Designing a nanobody against a charged patch of Peptidase M15

A charged protein surface is an awkward thing to bind. Its side chains are already well served by water, and a binder has to repay the cost of displacing that water with well-placed partners. This site on Peptidase M15 sets a loop bearing arginine, lysine and histidines beside an acidic helix, so a nanobody has to suit both.

The target sequence, possibly one domain of the protein: MLNEYSLFYQGAHRVSAHFKIKEFAQKDGRCDKILIDSELVEVLEDVRIHFNAPVIITSGYRTPEYNAKIGGVKNSQHTKGTAADIRVKGVPANKVQQYLKHKYWDRYGIGSYWNFTHIDTREKKARWKK

The starting nanobody: QVQLVESGGGLAKPGGSLRLSCVATGTLSRIAVMGWYRQAPGKDRELVAEITSEGEIDYADSVKGRFTISRDDAKNAVYLQMSDLKSEDTAVYYCNILLARVSGGRPRFQHYWGQGTRVTVSS

Co-folded model of the target and the binder:
């Protein structure tokens, strides 16, 4: 379920046991609006619990304008509030990618990067490397 | 069904103290987070204090050193000891819990809210 939040009023609120709303905010800090899909949060909590280590969201929600500014693809899942770029403290990116691809073999968008992982809850399964 | 019952609100003078209590009842899974929020007239609801089942505590900057949160897991209760009350603390205070359960092989979370208890601080 997609939810809308305010960074300035709700940023300190928890969306789950290990994640606060502000962790999903547009990274330039200039957008009060935050969109978060609750299904994405469930996947991130699964990763957090599985590796028993902090999950760092390096990119969450992006406005379409911000997404274009940083070179993101048009209609990126980040602009829909369904995507996160993540690292897991002390865990190599390829281990995180292996876990997600194994557990969610039949769904989601999973992007494999050398130093981070992209995960999104898109309807149509997608896999890529860069 | 989950129900949250707050108590302990009321009228206080500046510098005074109040203690809020909240008890969760019903069909409870693991309570991952318990907390207190407040909403003053014409303002958005804000976090006051929260405490996780792992014992991590967060306070709003405006209440640090004056308010103390605690939880009693045997009673499914959360408390807010409010000291050195100020007029700015006037609000409706809401209890909140975050329940955790496993469904479909992964963790799921849901917030539950109390009906609120009014705290008024005036001379």
């Amino acid at each position: 379920m997609l939810n809308e939040y305010s960074l300035f009023y709700q940023g300190a609120h928890r969306v789950s046991a290990h994640f606060k709303i502000k962790e999903f905010a547009q990274k330039d800090g200039r957008c009060d609006k935050i969109l978060i899909d609750s299904e994405l949060v469930e996947v991130l909590e699964d990763v957090r619990i599985h590796f028993n280590a902090p999950v760092i969201i390096t990119s969450g929600y992006r406005t379409p304008e911000y997404n274009a500014k940083i070179g993101g693809v048009k209609n990126s899942q980040h602009t829909k509030g369904t995507a996160a770029d993540i690292r897991v403290k002390g865990v190599p990116a390829n281990k995180v990618q292996q876990y997600l691809k194994h557990k969610y073999w039949d769904r989601y968008g999973i992007g494999s990067y050398w130093n981070f992982t992209h995960i999104d809850t898109r309807e149509k399964k997608a896999r890529w490397k860069k | 069904q989950v129900q949250l019952v707050e108590s302990g609100g009321g009228l206080a003078k500046p510098g005074g103290s109040l203690r809020l209590s909240c008890v969760a009842t019903g069909t409870l899974s693991r309570i991952a987070v318990m907390g207190w929020y407040r909403q003053a007239p014409g303002k958005d609801r804000e976090l006051v204090a929260e405490i996780t089942s792992e014992g991590e505590i967060d306070y709003a900057d405006s209440v640090k050193g004056r308010f103390t949160i605690s939880r009693d897991d045997a009673k499914n209760a959360v408390y807010l000891q409010m000291s050195d009350l100020k007029s700015e603390d006037t609000a409706v205070y809401y209890c909140n819990i975050l329940l955790a359960r496993v469904s479909g092989g992964r963790p799921r979370f849901q917030h539950y809210w109390g009906q609120g208890t009014r705290v008024t601080v005036s001379s």

Residues are numbered sequentially along each chain, without an antibody numbering scheme. All structures and outcomes here were computed, and no affinity was measured. At each step a script mutated the template, meaning the best design so far, and the variant was compared with it.

Step 1 was Phe109Tyr, in the binder's CDR3, where the phenylalanine lay against target Ser16, Ala17 and Glu45. Predicted affinity was essentially unchanged, and the template stayed. Tyrosine covered the same residues, with no hydrogen bond from its added hydroxyl to repay burying it.

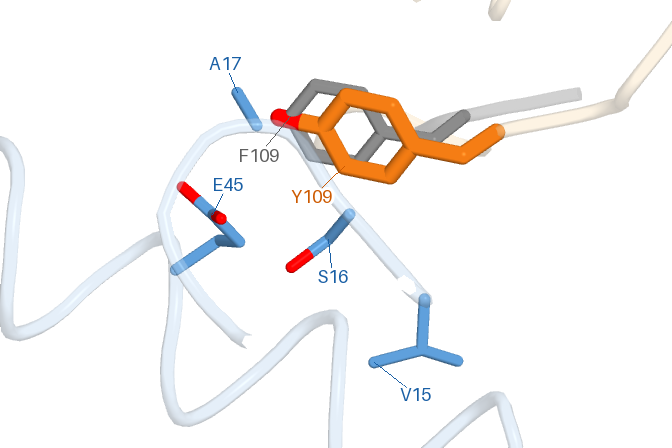
Phe109Tyr beside target Val15, Ser16, Ala17 and Glu45, with the old side chain gray, the new one orange and target residues blue. Only one of the repeated predictions is pictured each time, with dashes for its possible hydrogen bonds; a bond that most other predictions lack is treated as absent in the text.

Step 2, Glu56Asp, shortened a CDR2 side chain that formed a salt bridge with target Arg14. It was predicted to make little difference to binding and was not kept. Aspartate made no lasting contact, which suggests that this bridge was dispensable, perhaps because binder Glu50 and Asp58 also paired with Arg14.

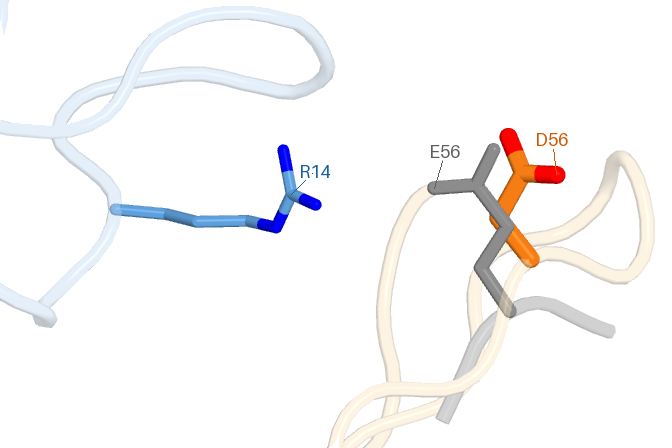
Glu56Asp with target Arg14.

In step 3, Glu50Asn replaced another CDR2 acid, one that both packed against target Arg14 and paired with its charge. Predicted affinity increased greatly, and this variant became the template. Asparagine only grazed target Ala12 and Arg14, so new contacts do not explain the gain. Possibly the glutamate had been costly to bury, or had crowded the other acids around the arginine.

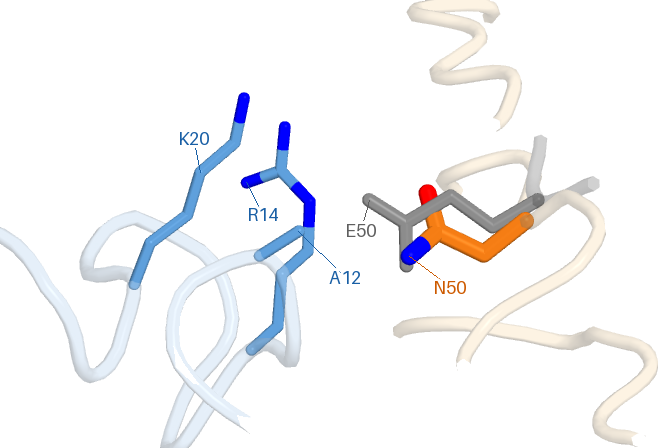
Glu50Asn with target Ala12, Arg14 and Lys20.

Step 4 tried Gly105Tyr in CDR3, where the glycine's backbone hydrogen-bonded to target Lys103. The mutation was predicted to impair binding and was dropped. Tyrosine kept that bond, packed against target Lys103 and Tyr104, and hydrogen-bonded to Arg107, while some contacts elsewhere lapsed. The loop may need backbone angles that come more easily to glycine.

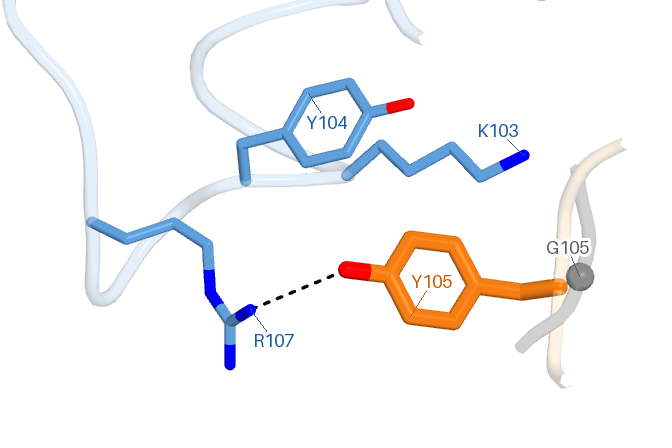
Gly105Tyr with target Lys103, Tyr104 and Arg107.

Step 5 returned to Phe109Tyr, now alongside Asn50, with the phenylalanine still resting on target Ser16, Ala17 and Glu45. This time it was predicted to boost binding and was carried forward. Tyrosine kept the packing and added a hydrogen bond to Glu45, the likely source of the gain. A mutation's value can depend on the rest of the binder.

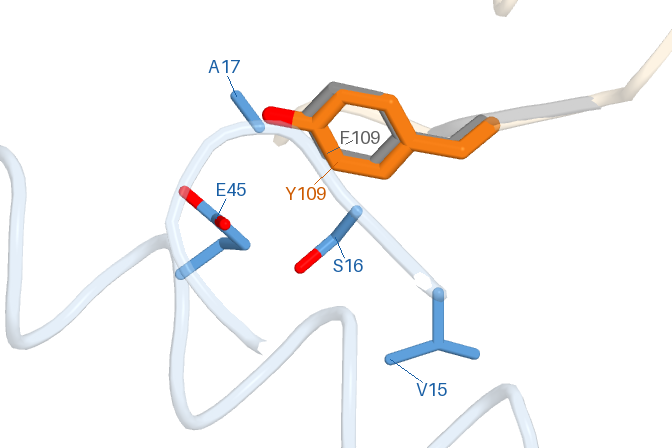
Phe109Tyr in the Asn50 background, with target Val15, Ser16, Ala17 and Glu45.

Step 6, Pro107Leu, changed a CDR3 proline that sat against target Ile49. Predicted affinity decreased, so proline stayed. Leucine merely brushed target Glu42 and Ile49, and the bond from binder Gly105 to target Lys103 disappeared. The proline ring may help shape this loop.

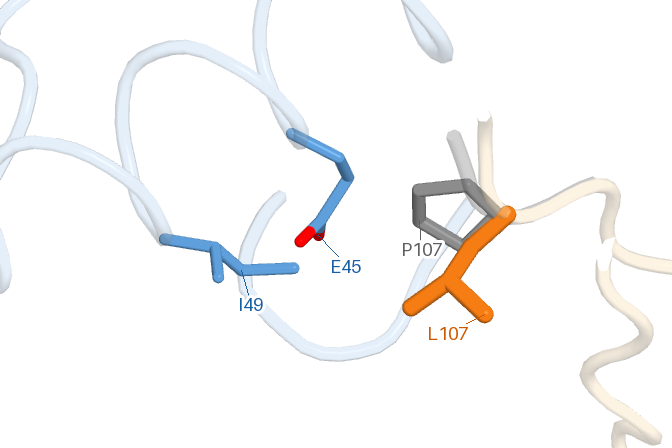
Pro107Leu with target Glu45 and Ile49.

Step 7 made Thr52Gln in CDR2, at a threonine packed against target Arg14. This was predicted to diminish binding and was set aside. Glutamine made only glancing contact with target Arg14, Ala17 and His18. A short, branched side chain probably supports the arginine better than a long, flexible one.

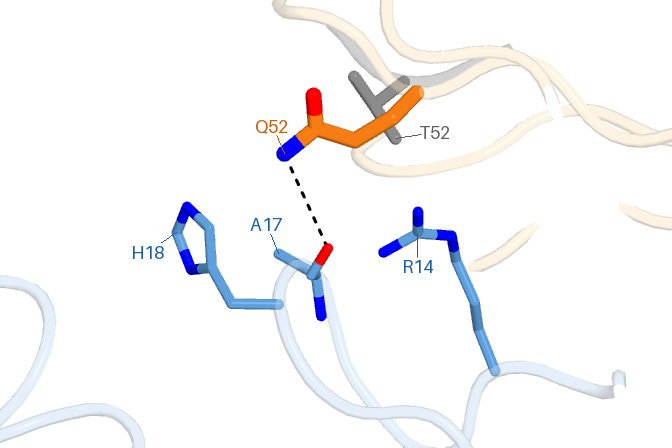
Thr52Gln with target Arg14, Ala17 and His18.

Step 8 was Ala100Ser, at a CDR3 position with no persistent target contact. Predicted binding held level, and the template was unchanged. Serine did not engage the target either, so its hydroxyl presumably had little to offer.

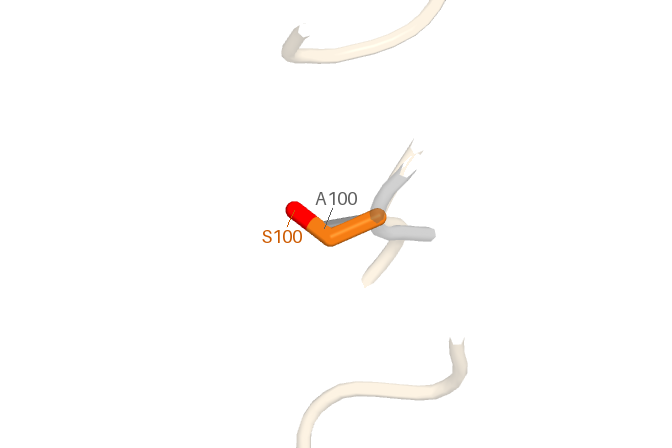
Ala100Ser, with no target residue near enough to draw.

Step 9 combined Arg30Thr + Pro107Leu + His111Asp. Arg30, in CDR1, had no stable contact, while in CDR3 Pro107 packed against target Ile49 and His111 hydrogen-bonded to the backbone of target Arg14. Together they left predicted affinity about the same and were not adopted. Thr30 stayed clear of the target, Leu107 packed on Ile49, and the Gly105 bond was lost again. Asp111 and the binder's framework Tyr37 both hydrogen-bonded to target His13. Since leucine alone had been unfavorable, its companions may have compensated.

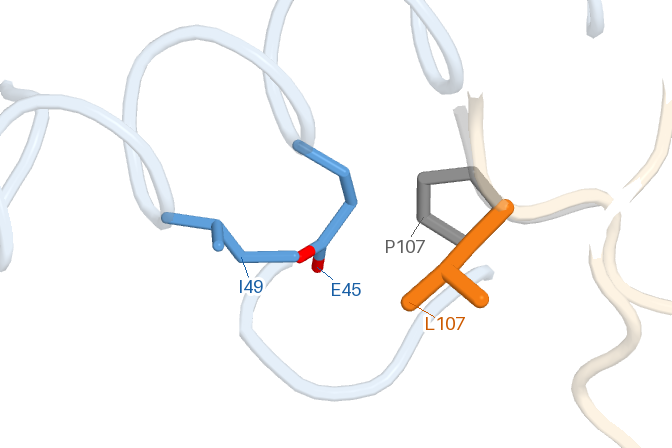
Pro107Leu, one of the combined mutations, with target Glu45 and Ile49.

Step 10 brought Val33Met + Gly105Arg + Tyr109Asn. Val33, in CDR1, packed against target Arg14, Gly105 bonded to Lys103, and Tyr109 covered Ser16 and Ala17 while bonding to Glu45. Predicted affinity fell sharply, and the set was discarded. The variant could not be placed reliably on the target, so its contacts are unknown and no single mutation can be blamed.

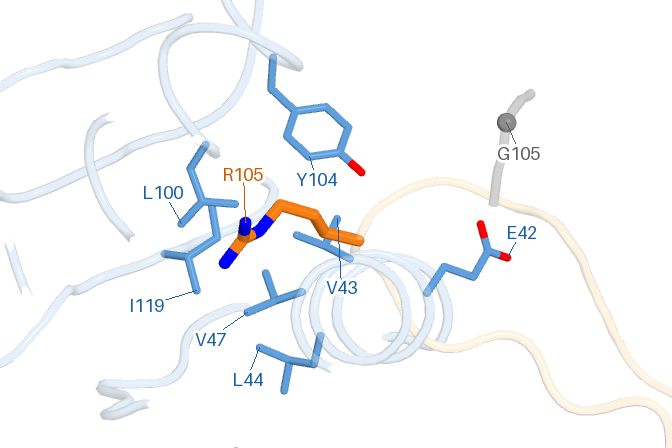
Gly105Arg, with the variant overlaid on the template's pose, near target Glu42, Val43, Leu44 and Tyr104.

In step 11, Glu54Asn altered a CDR2 glutamate that hydrogen-bonded to target His18. The change was predicted to impair binding, and glutamate was retained. Asparagine found no regular partner, probably because it lacks the reach and charge that suited the histidine.

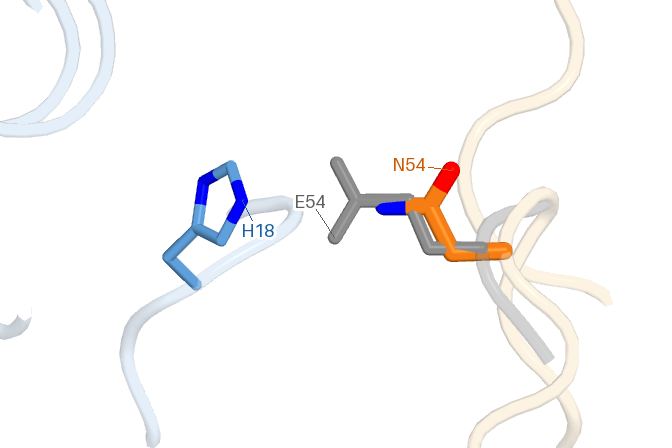
Glu54Asn with target His18.

Step 12, Asn50Gln, lengthened the CDR2 residue that lightly touched target Arg14. Predicted affinity hardly moved, and Asn50 remained. Glutamine packed against Arg14 and hydrogen-bonded to the backbone of target Ala12, though binder Glu54 lost its bond to His18. Glutamine is about the size of the original glutamate, so the gain in step 3 probably came from removing the charge.

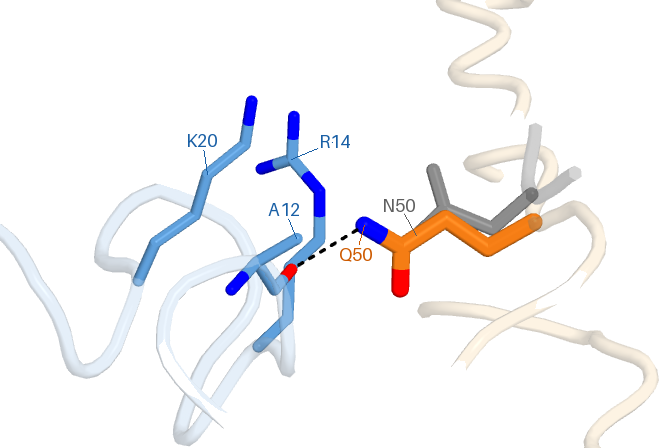
Asn50Gln with target Ala12, Arg14 and Lys20.

Step 13 joined Ser103Val + Gln110Lys + His111Asp, all in CDR3. Of the old residues, only His111 had a steady contact, its bond to the backbone of target Arg14. The combination was predicted to improve binding and became the template. Val103 and Lys110 stayed off the target, Asp111 and binder Tyr37 hydrogen-bonded to target His13, and binder Pro107 regained packing against Glu45. The His13 bonds are a plausible reason, but they also appeared in step 9 without a net gain, and Asp111 was never tested alone.

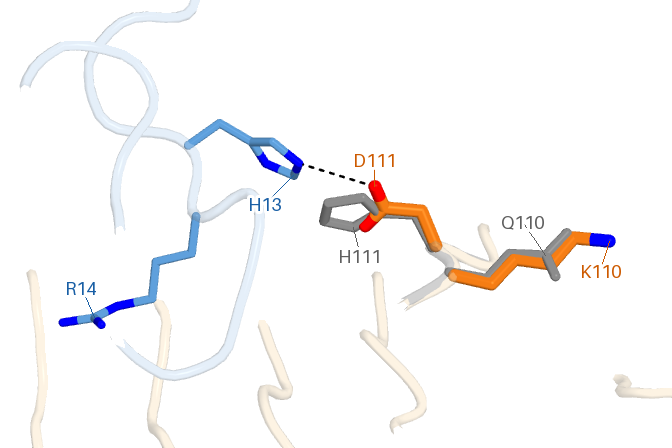
His111Asp and Gln110Lys with target His13 and Arg14.

Step 14, Tyr109Trp, enlarged the CDR3 ring that lay on target Ser16, Ala17 and Glu45 and hydrogen-bonded to that glutamate. A large drop in affinity was predicted, and tyrosine stayed. Tryptophan packed against Ser16, Glu42 and Glu45 but gave up Ala17 and the hydrogen bond. Binder Gly105 and Arg106 also lost their bonds to target Lys103 and Tyr104, suggesting that the extra bulk displaced the loop.

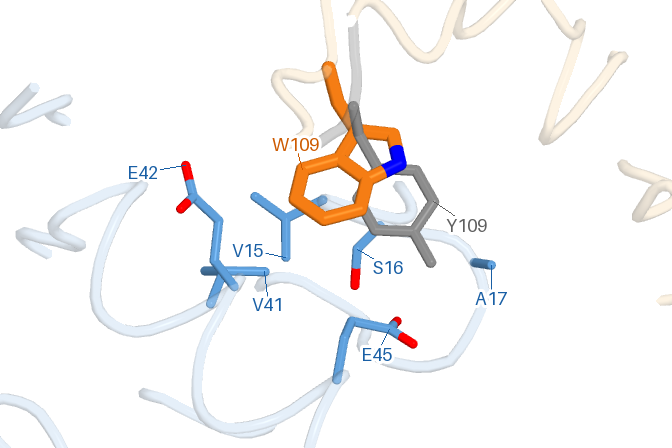
Tyr109Trp with target Ser16, Ala17, Glu42 and Glu45.

Step 15, Tyr109Ser, removed the ring from that same spot between the target's loop and helix while keeping a hydroxyl. It was predicted to diminish binding severely and was rejected. Serine scarcely reached target Val15, Ser16 and Ala17, and made no bond to Glu45. The ring apparently both fills the space and carries the hydroxyl to its partner.

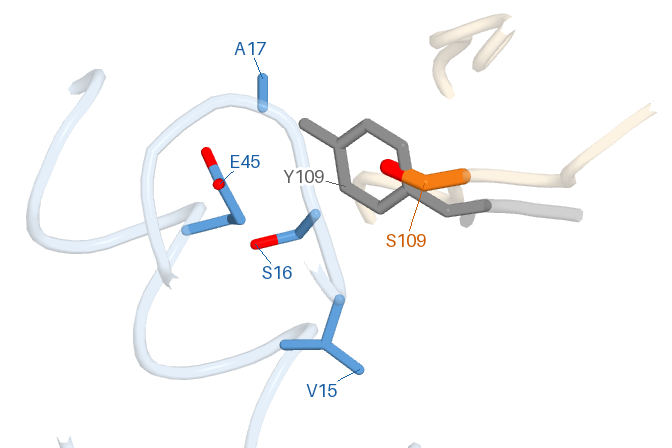
Tyr109Ser with target Val15, Ser16, Ala17 and Glu45.

Step 16 tested Asp58Lys + Arg106Gly + Asp111Asn. Asp58, in CDR2, formed salt bridges with target Arg14 and Lys20. In CDR3, Arg106 paired with target Glu39 and Glu42, packed against Asp46 and hydrogen-bonded to Tyr104 and Tyr108, while Asp111 bonded to His13. Predicted affinity decreased steeply, and the template stood. No trustworthy model of the complex emerged. Placing lysine by a basic patch and stripping arginine from an acidic one could both hurt, but the effects cannot be separated.

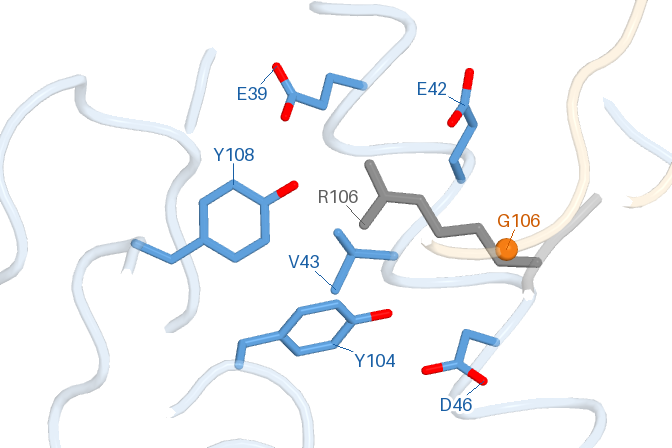
Arg106Gly, with the variant superimposed on the template's pose, near target Glu39, Glu42, Asp46, Tyr104 and Tyr108.

Step 17 was Ala32Val, at a CDR1 alanine in slight contact with target Ala17. It was predicted to impair binding and was not kept. Valine made no consistent contact, and binder Glu54 lost its bond to target His18. The branched side chain may have nudged CDR2, though the contacts do not show how.

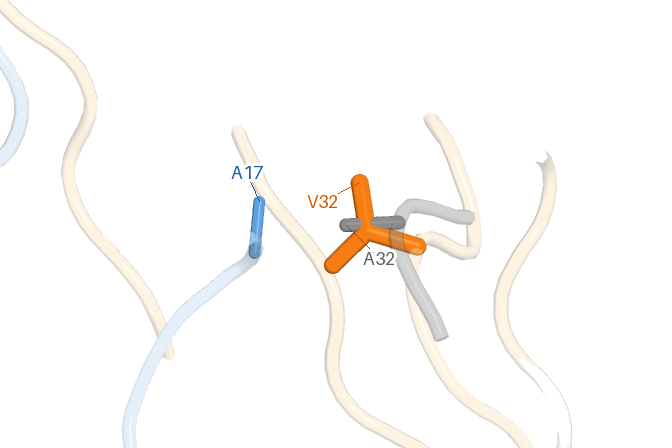
Ala32Val with target Ala17.

The best design was the template from step 13, carrying Glu50Asn + Ser103Val + Phe109Tyr + Gln110Lys + His111Asp. Its interface was modelled with confidence, and its predicted affinity was far above that of the starting nanobody.

The final sequence: QVQLVESGGGLAKPGGSLRLSCVATGTLSRIAVMGWYRQAPGKDRELVANITSEGEIDYADSVKGRFTISRDDAKNAVYLQMSDLKSEDTAVYYCNILLARVVGGRPRYKDYWGQGTRVTVSS

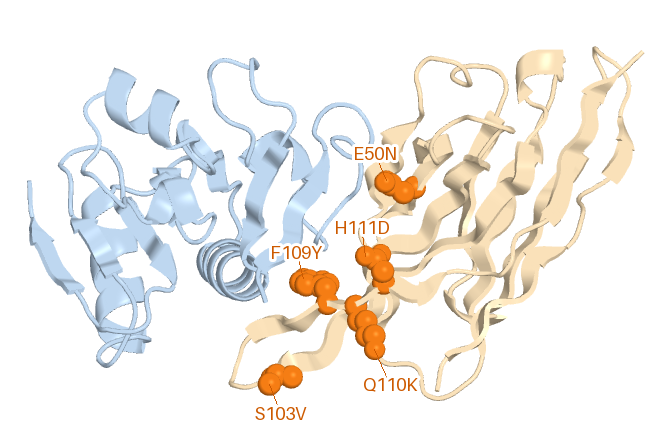
The whole final complex, with the target pale blue, the binder pale orange and side chains that differ from the start as orange spheres.

Along the target's loop, the predictions favor a neutral amide at binder position 50, a compact Thr52 against target Arg14, Glu54 reaching target His18, and a small Ala32. Binder Asp58 opposite Arg14 and Lys20, and Asp111 opposite His13, suit the local chemistry, although neither was tested in isolation.

Along the acidic helix, the predictions favor tyrosine at binder position 109, packed on target Ser16 and Ala17 and bonded to Glu45. They also favor keeping binder Gly105 and Pro107, and the modelled interface relies on binder Arg106 and Arg108 to meet the target's glutamates. They argue against glutamate at 50, a much larger or smaller side chain at 109, and bulk at 105, even when it adds contacts.